Side-chain changes in a minibinder against a Cupriavidus DUF6471 domain protein

Target, the DUF6471 domain-containing protein: MLLHCMRTSVSHQDTPWSRLASRTARGLLVRKGISYEQLVDLLAAEGVSESARGLEGKVQRGSFRCSFFLQLLLAARADVPPSLWAHAKGETWEDAAHKLFMQELSKQGLTFLQLSKRLGKIGVDIEPVSTERQVSNGSYPFTLLLQLSAVAPVVVLHRFVDQTDIEQAATVATKLRV

Starting binder, 63 residues: SLEERERELLALMAALERQLEEDARESGGPNGREARISSRVVPIYWIIALDELDDVQARIRAQ

Predicted structure:
């Protein structure tokens, strides 16, 4: 029992990818001029109940789900016409995260096995079956989307993450494997 | 060019708006769940296109 999970008691995973995820989310909030207190109000309007301190902690750790990042993108768009959102009700952000990842992966014609092989070349180890399950139920971490962008173009990220920063994260991750 | 990119972005945003209208029409039909999921995803791509369009238009004005 203890043998396979001894290191899982660490409450925060500090990786090049989680640091990039944190910087990406913080950069979005800064660019839009949104404080964590304002974010509480914006997310409450979408039915999410979290404290400003809780949101800040989640963003700082960088281990949040892609579904959360999509909620941030929506919350940061106060100027979106209400008519564009009239039809978005009734389905979860996890379903949206699932569809989004599959659309990005489909553009590349990649299976999860092929994705696993590409990521291995840059020092990122994923298990293809468990990763496919996370993507299928929309629970995958935002860092997985960043990692995909290191081995394939990802449209949803091109305005929010510099490719140079993605390459740096991959370089640091590879060096940590040496 | 900036002007060509602006036209591409406007066309993309128009196509995304048409997709949302179609999703609305199909929301209660046999493919309703997929249309409702699409209705959460398509606005994300619209937002990204708008962010780039704003930048492109600012650059055109600065010429």
């Amino acid at each position: 029992m203890l043998l396979h999970c001894m290191r899982t008691s660490v409450s925060h995973q500090d990786t090049p990818w989680s640091r990039l995820a944190s910087r990406t989310a913080r950069g979005l909030l800064v660019r839009k001029g949104i404080s964590y207190e304002q974010l509480v109000d914006l997310l409450a309007a979408e039915g999410v109940s979290e404290s400003a301190r809780g949101l800040e902690g989640k963003v700082q750790r960088g281990s949040f789900r892609c579904s959360f990042f999509l909620q941030l993108l929506l919350a940061a768009r106060a100027d979106v016409p209400p008519s564009l959102w009239a039809h978005a009700k009734g389905e979860t952000w996890e379903d949206a995260a699932h569809k989004l990842f599959m659309q990005e992966l489909s553009k590349q014609g990649l299976t999860f096995l092929q994705l696993s092989k590409r990521l291995g070349k840059i020092g990122v180890d994923i298990e293809p079956v468990s990763t496919e399950r996370q993507v299928s139920n929309g629970s995958y971490p935002f860092t997985l989307l960043l990692q995909l962008s290191a081995v394939a173009p990802v449209v949803v990220l091109h305005r929010f993450v510099d490719q140079t920063d993605i390459e740096q994260a991959a370089t640091v991750a590879t060096k940590l494997r040496v | 060019s900036l002007e060509e990119r602006e036209r591409e972005l406007l066309a993309l945003m128009a196509a995304l708006e048409r997709q949302l209208e179609e999703d609305a029409r199909e929301s209660g039909g046999p493919n309703g769940r997929e249309a409702r999921i699409s209705s959460r995803v398509v606005p994300i791509y619209w937002i990204i296109a708008l962010d780039e369009l704003d930048d492109v238009q600012a650059r055109i004005r600065a010429q």

The site combined a hydrophobic surface, including the target's Leu70, Leu73, Leu84 and Trp93, with charged residues such as Lys32, Glu91, Asp95 and Arg159. The binder met it mainly through its second helix. All structures here were modeled, and every binding outcome is a computed prediction, not a measurement.

With p.Arg36His+p.Tyr45Phe, binding was predicted to be far poorer than in the starting design. On the second helix, Arg36 had formed a salt bridge with the target's Glu91, whereas histidine found no stable partner. Phe45 lay against the target's Gln103 and Val156 but lacked the hydroxyl that had bonded to Glu104. Either polar loss could have been responsible.

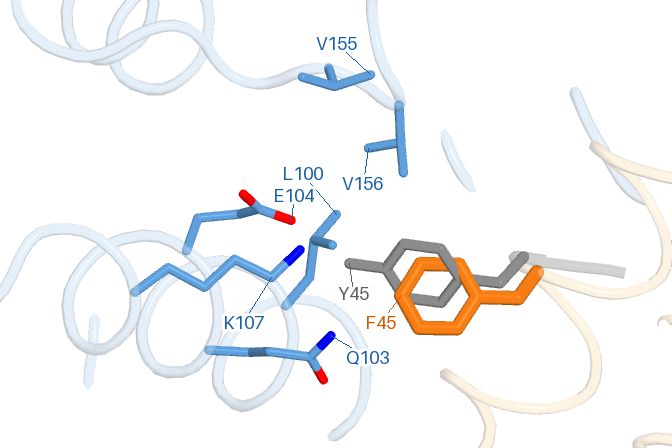
The p.Tyr45Phe change near Gln103, Glu104 and Val156, with the old side chain gray, the new one orange and target residues blue. These views use one predicted model apiece and draw its polar contacts as dashes; a bond that most other predictions lack is treated as absent in the text.

Edited by p.Arg40Met+p.Asp51Gln, the binder was expected to hold about as strongly as the starting design. Met40 gave up arginine's hydrogen bond to the target's Glu91 backbone but kept Trp93 and Ala96 and reached Ala88 and Thr92. Farther along the helix, neutral Gln51 lost aspartate's salt bridges to the target's Arg31, Lys32 and Arg159. A gain and a loss may have canceled.

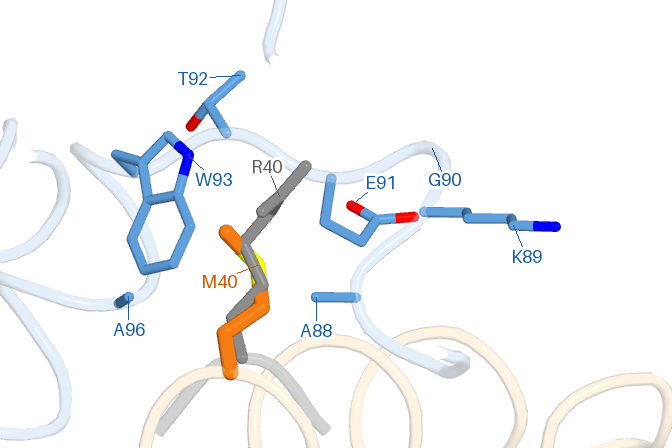
The p.Arg40Met change beside the target's Glu91, Thr92, Trp93 and Ala96.

The p.Gly28Asn+p.Arg40Met variant's predicted affinity rose above that of the starting design, making it the current lead. Binder loop position 28 made no lasting contact before or after. Met40 again lay along the target's Glu91, Thr92, Trp93 and Ala96, this time with Asp51 intact. Its flexible, nonpolar chain plausibly suited the tryptophan, although a contribution from Asn28 could not be excluded.

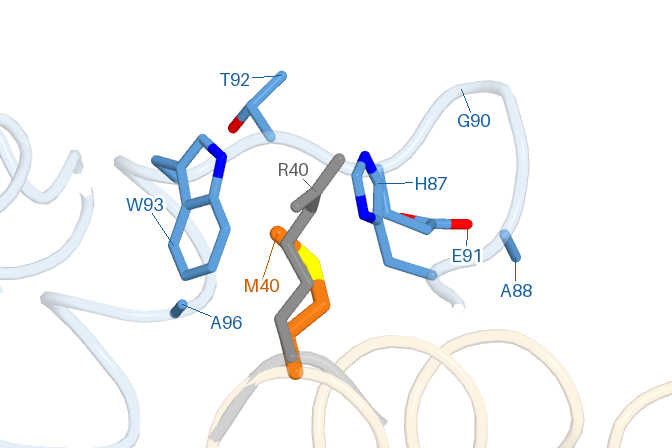
The p.Arg40Met change among the target's Ala88, Thr92, Trp93 and Ala96.

For p.Leu20Met+p.Pro43Gly, the computation gave tighter binding, and both changes joined the current lead. On the first helix, Met20 settled against the target's Leu84, which leucine had only grazed. Gly43 largely withdrew from the target's Trp85, while the binder's Ser27, Arg36 and Ser39 gained contact with His87. Removing a mid-helix proline may have let the helix reseat, but neither change was tested alone.

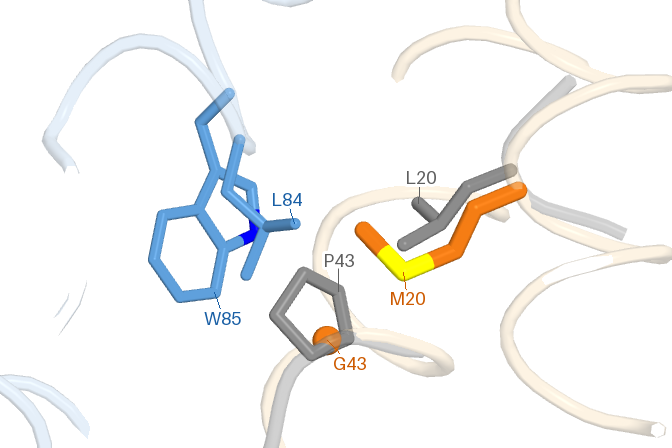
The p.Leu20Met and p.Pro43Gly changes beside the target's Leu84 and Trp85.

Compared with the current lead, p.Ser39Tyr+p.Gly43Ala produced roughly equivalent predicted binding. Tyr39 exchanged serine's hydrogen bonds to the target's Trp85 and His87 for one to the Leu84 backbone. Ala43 added a methyl against Leu84 and Trp85. The extra packing brought no evident net benefit, and the lead stood.

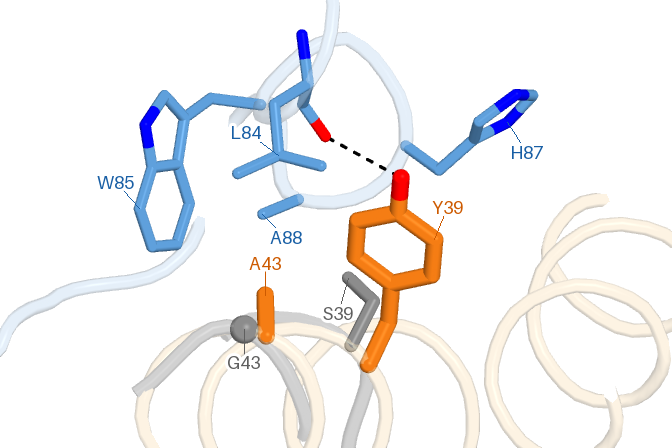
The p.Ser39Tyr and p.Gly43Ala changes near the target's Leu84, Trp85 and His87.

With p.Val41Ala+p.Asp51Glu, modeled binding was comparable to the lead's. Ala41 still touched the target's Lys99 but no longer reached Ala96 or Leu100. Glu51 kept the salt bridge to the target's Lys32 and traded Arg159 for Arg77, suggesting that this basic patch could accommodate either acid.

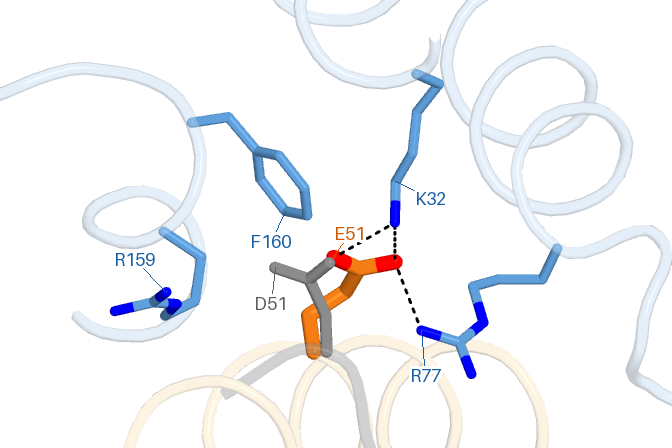
The p.Asp51Glu change among the target's Lys32, Arg77 and Arg159.

Carrying p.Arg33Asn+p.Gly43Phe, the binder was predicted to hold far less strongly. Short, neutral Asn33 lost arginine's salt bridges to the target's Glu91 and Asp95. Phe43 reached the target's Leu74, Val80 and Trp85, but the binder's Met20 and Ser27 lost their contacts. The ring may have wedged the first helix away, compounding the lost charge.

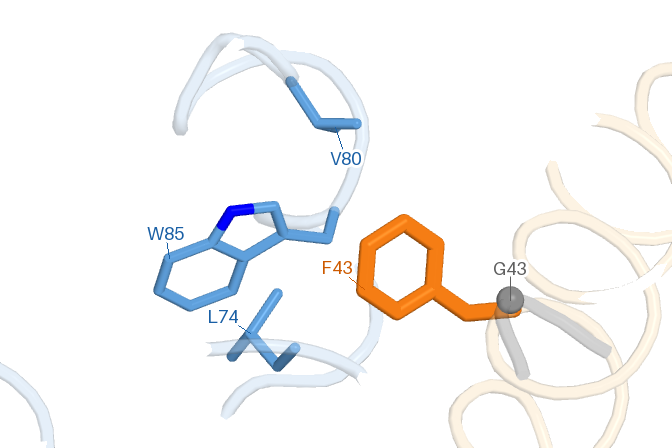
The p.Gly43Phe change against the target's Leu74, Val80 and Trp85.

The p.Ser39Tyr+p.Gln57Arg variant's computed affinity stayed about level with the lead's. Tyr39 again bonded to the target's Leu84 backbone and leaned on His87, apparently an adequate substitute for serine's hydrogen bonds. Position 57, late in the second helix, had no persistent partner as glutamine or arginine.

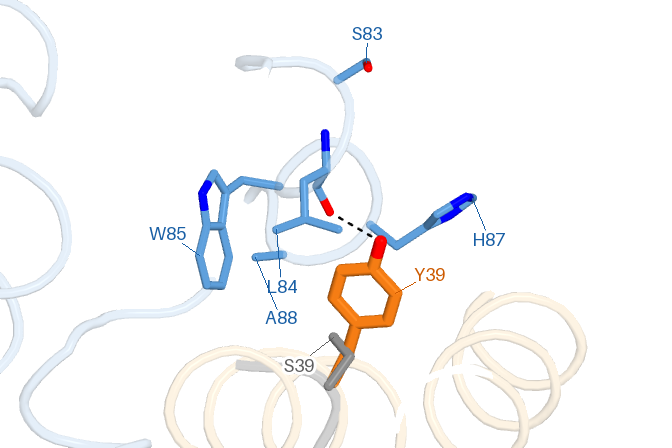
The p.Ser39Tyr change near the target's Leu84, Trp85 and His87.

For p.Tyr45Arg+p.Ile48Glu, the model gave weaker binding. Arg45 replaced tyrosine's hydrogen bond to the target's Glu104 with a salt bridge, but came near the like-charged Lys107. Glu48 bonded to the target's His158 and Arg159 while abandoning Leu73 and Val156. The new polar contacts probably did not repay the lost hydrophobic packing.

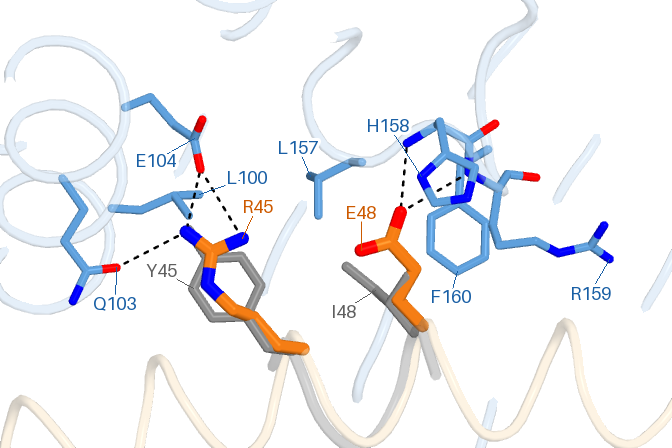
The p.Tyr45Arg and p.Ile48Glu changes near the target's Glu104, His158, Arg159 and Phe160.

Against the current lead, p.Val41Thr+p.Asp51Ser produced much looser predicted binding. Thr41 kept valine's contacts with the target's Lys99 and Leu100 and bonded to the Ala96 backbone. Ser51 retained only a hydrogen bond to the target's Arg159 in place of the salt bridges to it and Lys32. Lost charge was a plausible cause, though the earlier Gln51 candidate had held level, so serine's short reach or threonine's polarity may also have mattered.

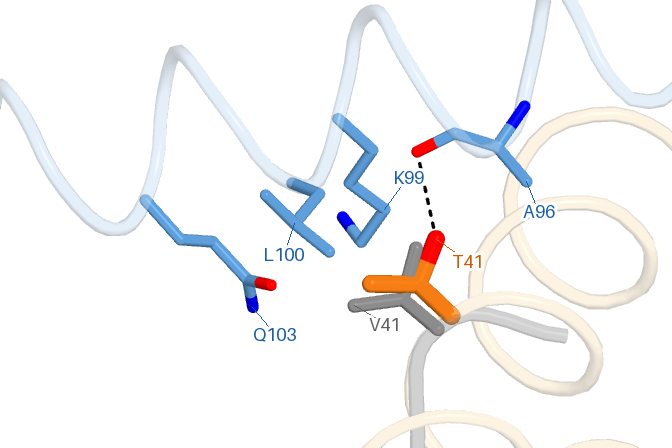
The p.Val41Thr change beside the target's Ala96, Lys99 and Leu100.

With p.Gly43Ala+p.Trp46Tyr, binding was expected to be much the same as the lead's. Ala43 rested on the target's Trp85, while the smaller ring of Tyr46 kept Leu84 and let go of Val80. Both modest changes in size appeared to be tolerated.

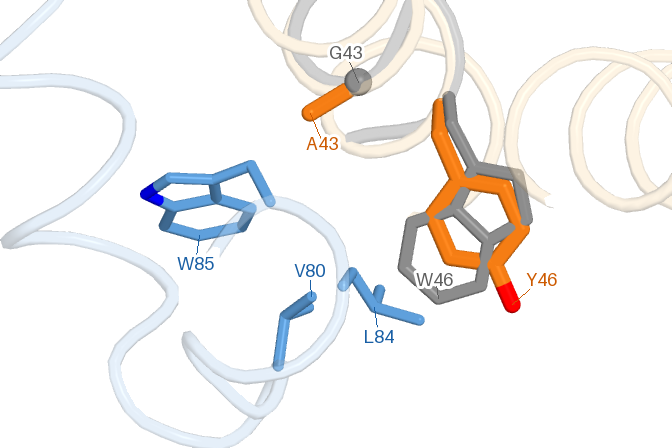
The p.Gly43Ala and p.Trp46Tyr changes beside the target's Val80, Leu84 and Trp85.

Edited by p.Asp51Tyr+p.Glu52Leu, the binder was modeled to hold far more weakly. Tyr51 spread across the target's Leu28, Lys32, Leu73, Arg77 and Phe160 but could form no salt bridges. Leu52 lost glutamate's hydrogen bond to the target's His158, and the binder's distant Arg33 lost its salt bridges too. Bulk was evidently a poor substitute for the acids facing this basic patch.

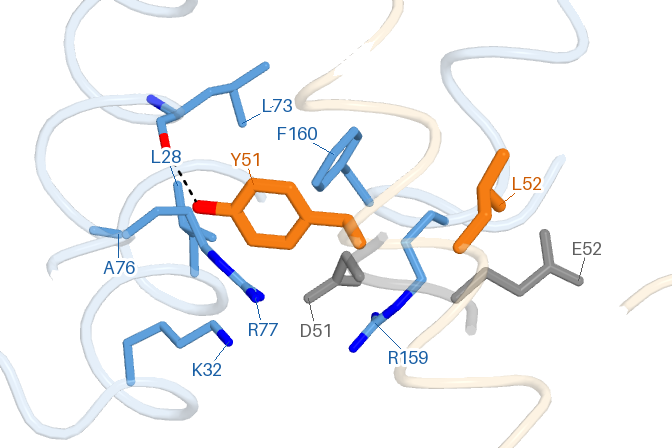
The p.Asp51Tyr and p.Glu52Leu changes near the target's Lys32, Arg77, Arg159 and Phe160.

The p.Arg36His+p.Ile44Asp variant's predicted affinity sank far below the lead's. No reliable bound arrangement emerged, so new contacts could not be read. Ile44 had nestled against the target's Leu70, Leu74 and Trp93, where burying a carboxylate would be costly, and replacing Arg36 again removed a partner for the target's Glu91.

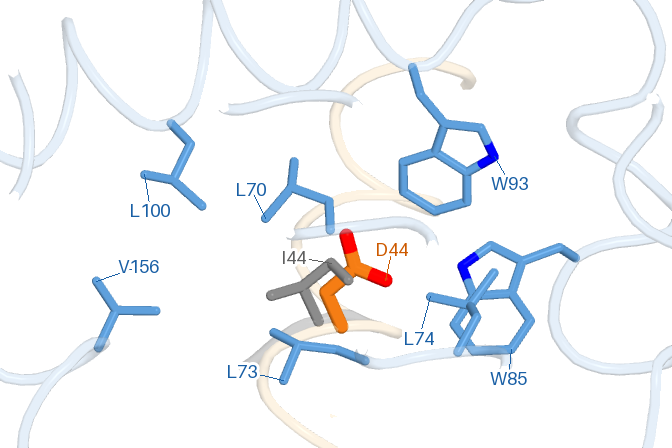
The p.Ile44Asp change, laid onto the earlier design's pose, among the target's Leu70, Leu74 and Trp93.

For p.Arg36Met+p.Ser39Leu, computed binding was weaker. Met36 kept the target's His87 but lost Ala88 and the Glu91 salt bridge. Leu39 touched the target's Leu84 without the hydrogen bonding that serine or tyrosine had supplied. This stretch seemed to need polar groups, though the effects were not separated.

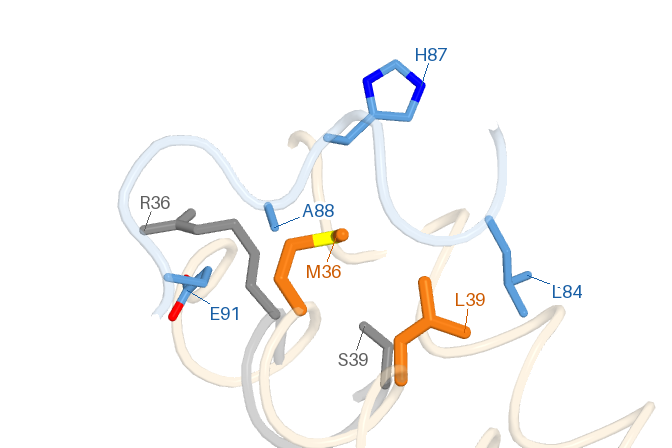
The p.Arg36Met and p.Ser39Leu changes near the target's Leu84, His87 and Glu91.

Relative to the current lead, p.Asp23Leu+p.Trp46Tyr produced equivalent predicted binding. On the first helix, Asp23 had only brushed the target's His87, and leucine made no regular contact. Tyr46 again held Leu84 without Val80, suggesting that the target's Val80 contributed little here.

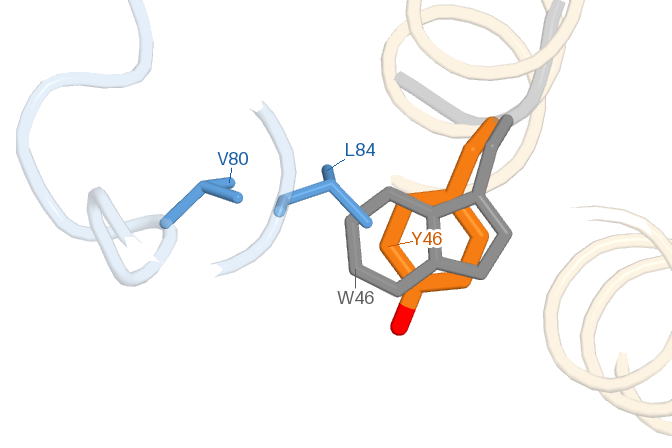
The p.Trp46Tyr change beside the target's Val80 and Leu84.

With p.Ala24Gln+p.Ile37Arg, binding was predicted to be poorer. Gln24 met the target's His87, as alanine had. Arg37 formed salt bridges with the target's Glu91 and Asp95 but lost isoleucine's contact with Lys99, and the binder's Arg33 lost Asp95. The new arginine may simply have competed for acids already paired.

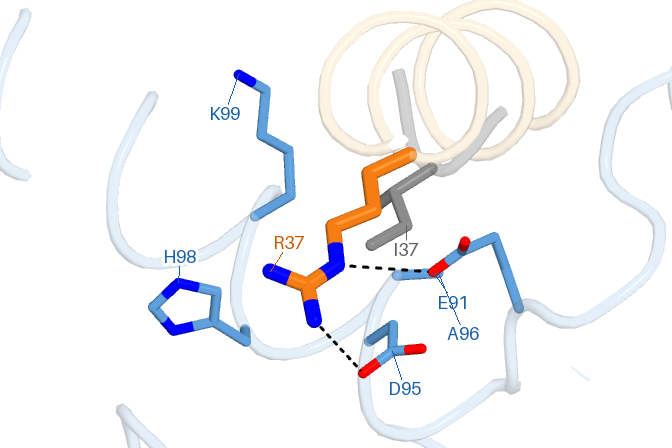
The p.Ile37Arg change near the target's Glu91, Asp95 and Lys99.

The best design therefore carried p.Leu20Met+p.Gly28Asn+p.Arg40Met+p.Pro43Gly. Its interface was modeled with confidence, and its predicted binding was far better than the starting design's.

Final binder: SLEERERELLALMAALERQMEEDARESNGPNGREARISSMVVGIYWIIALDELDDVQARIRAQ

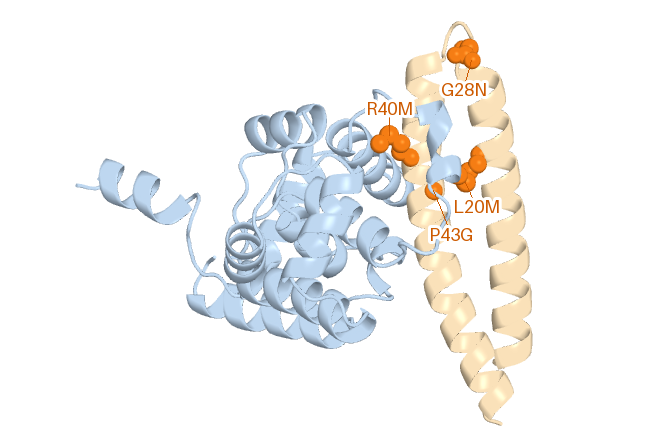
The final complex, with the target pale blue, the binder pale orange and side chains that differ from the start as orange spheres.

Although changes always came in pairs, the predictions favored a nonpolar center flanked by matched charges. The center comprised the binder's Met40 against the target's Trp93, Ile44 against Leu70 and Leu74, and Ile48 against Leu73 and Val156, with Met20 and an aromatic residue at 46 covering Leu84. At one end, the binder's Arg33 and Arg36 faced the target's Glu91 and Asp95. At the other, an acid at 51 faced the target's Lys32, and Glu52 bonded to His158. Binder position 43 suited glycine or alanine, 39 suited hydrogen-bonding serine or tyrosine, and 45 did best as tyrosine, bonded to the target's Glu104.

The predictions argued against acids at binder positions 44 or 48, a large ring at 43, replacing either flanking arginine, stripping the acids from 51 and 52, or adding an arginine at 37. Extra contacts did not reliably help when they displaced well-matched ones.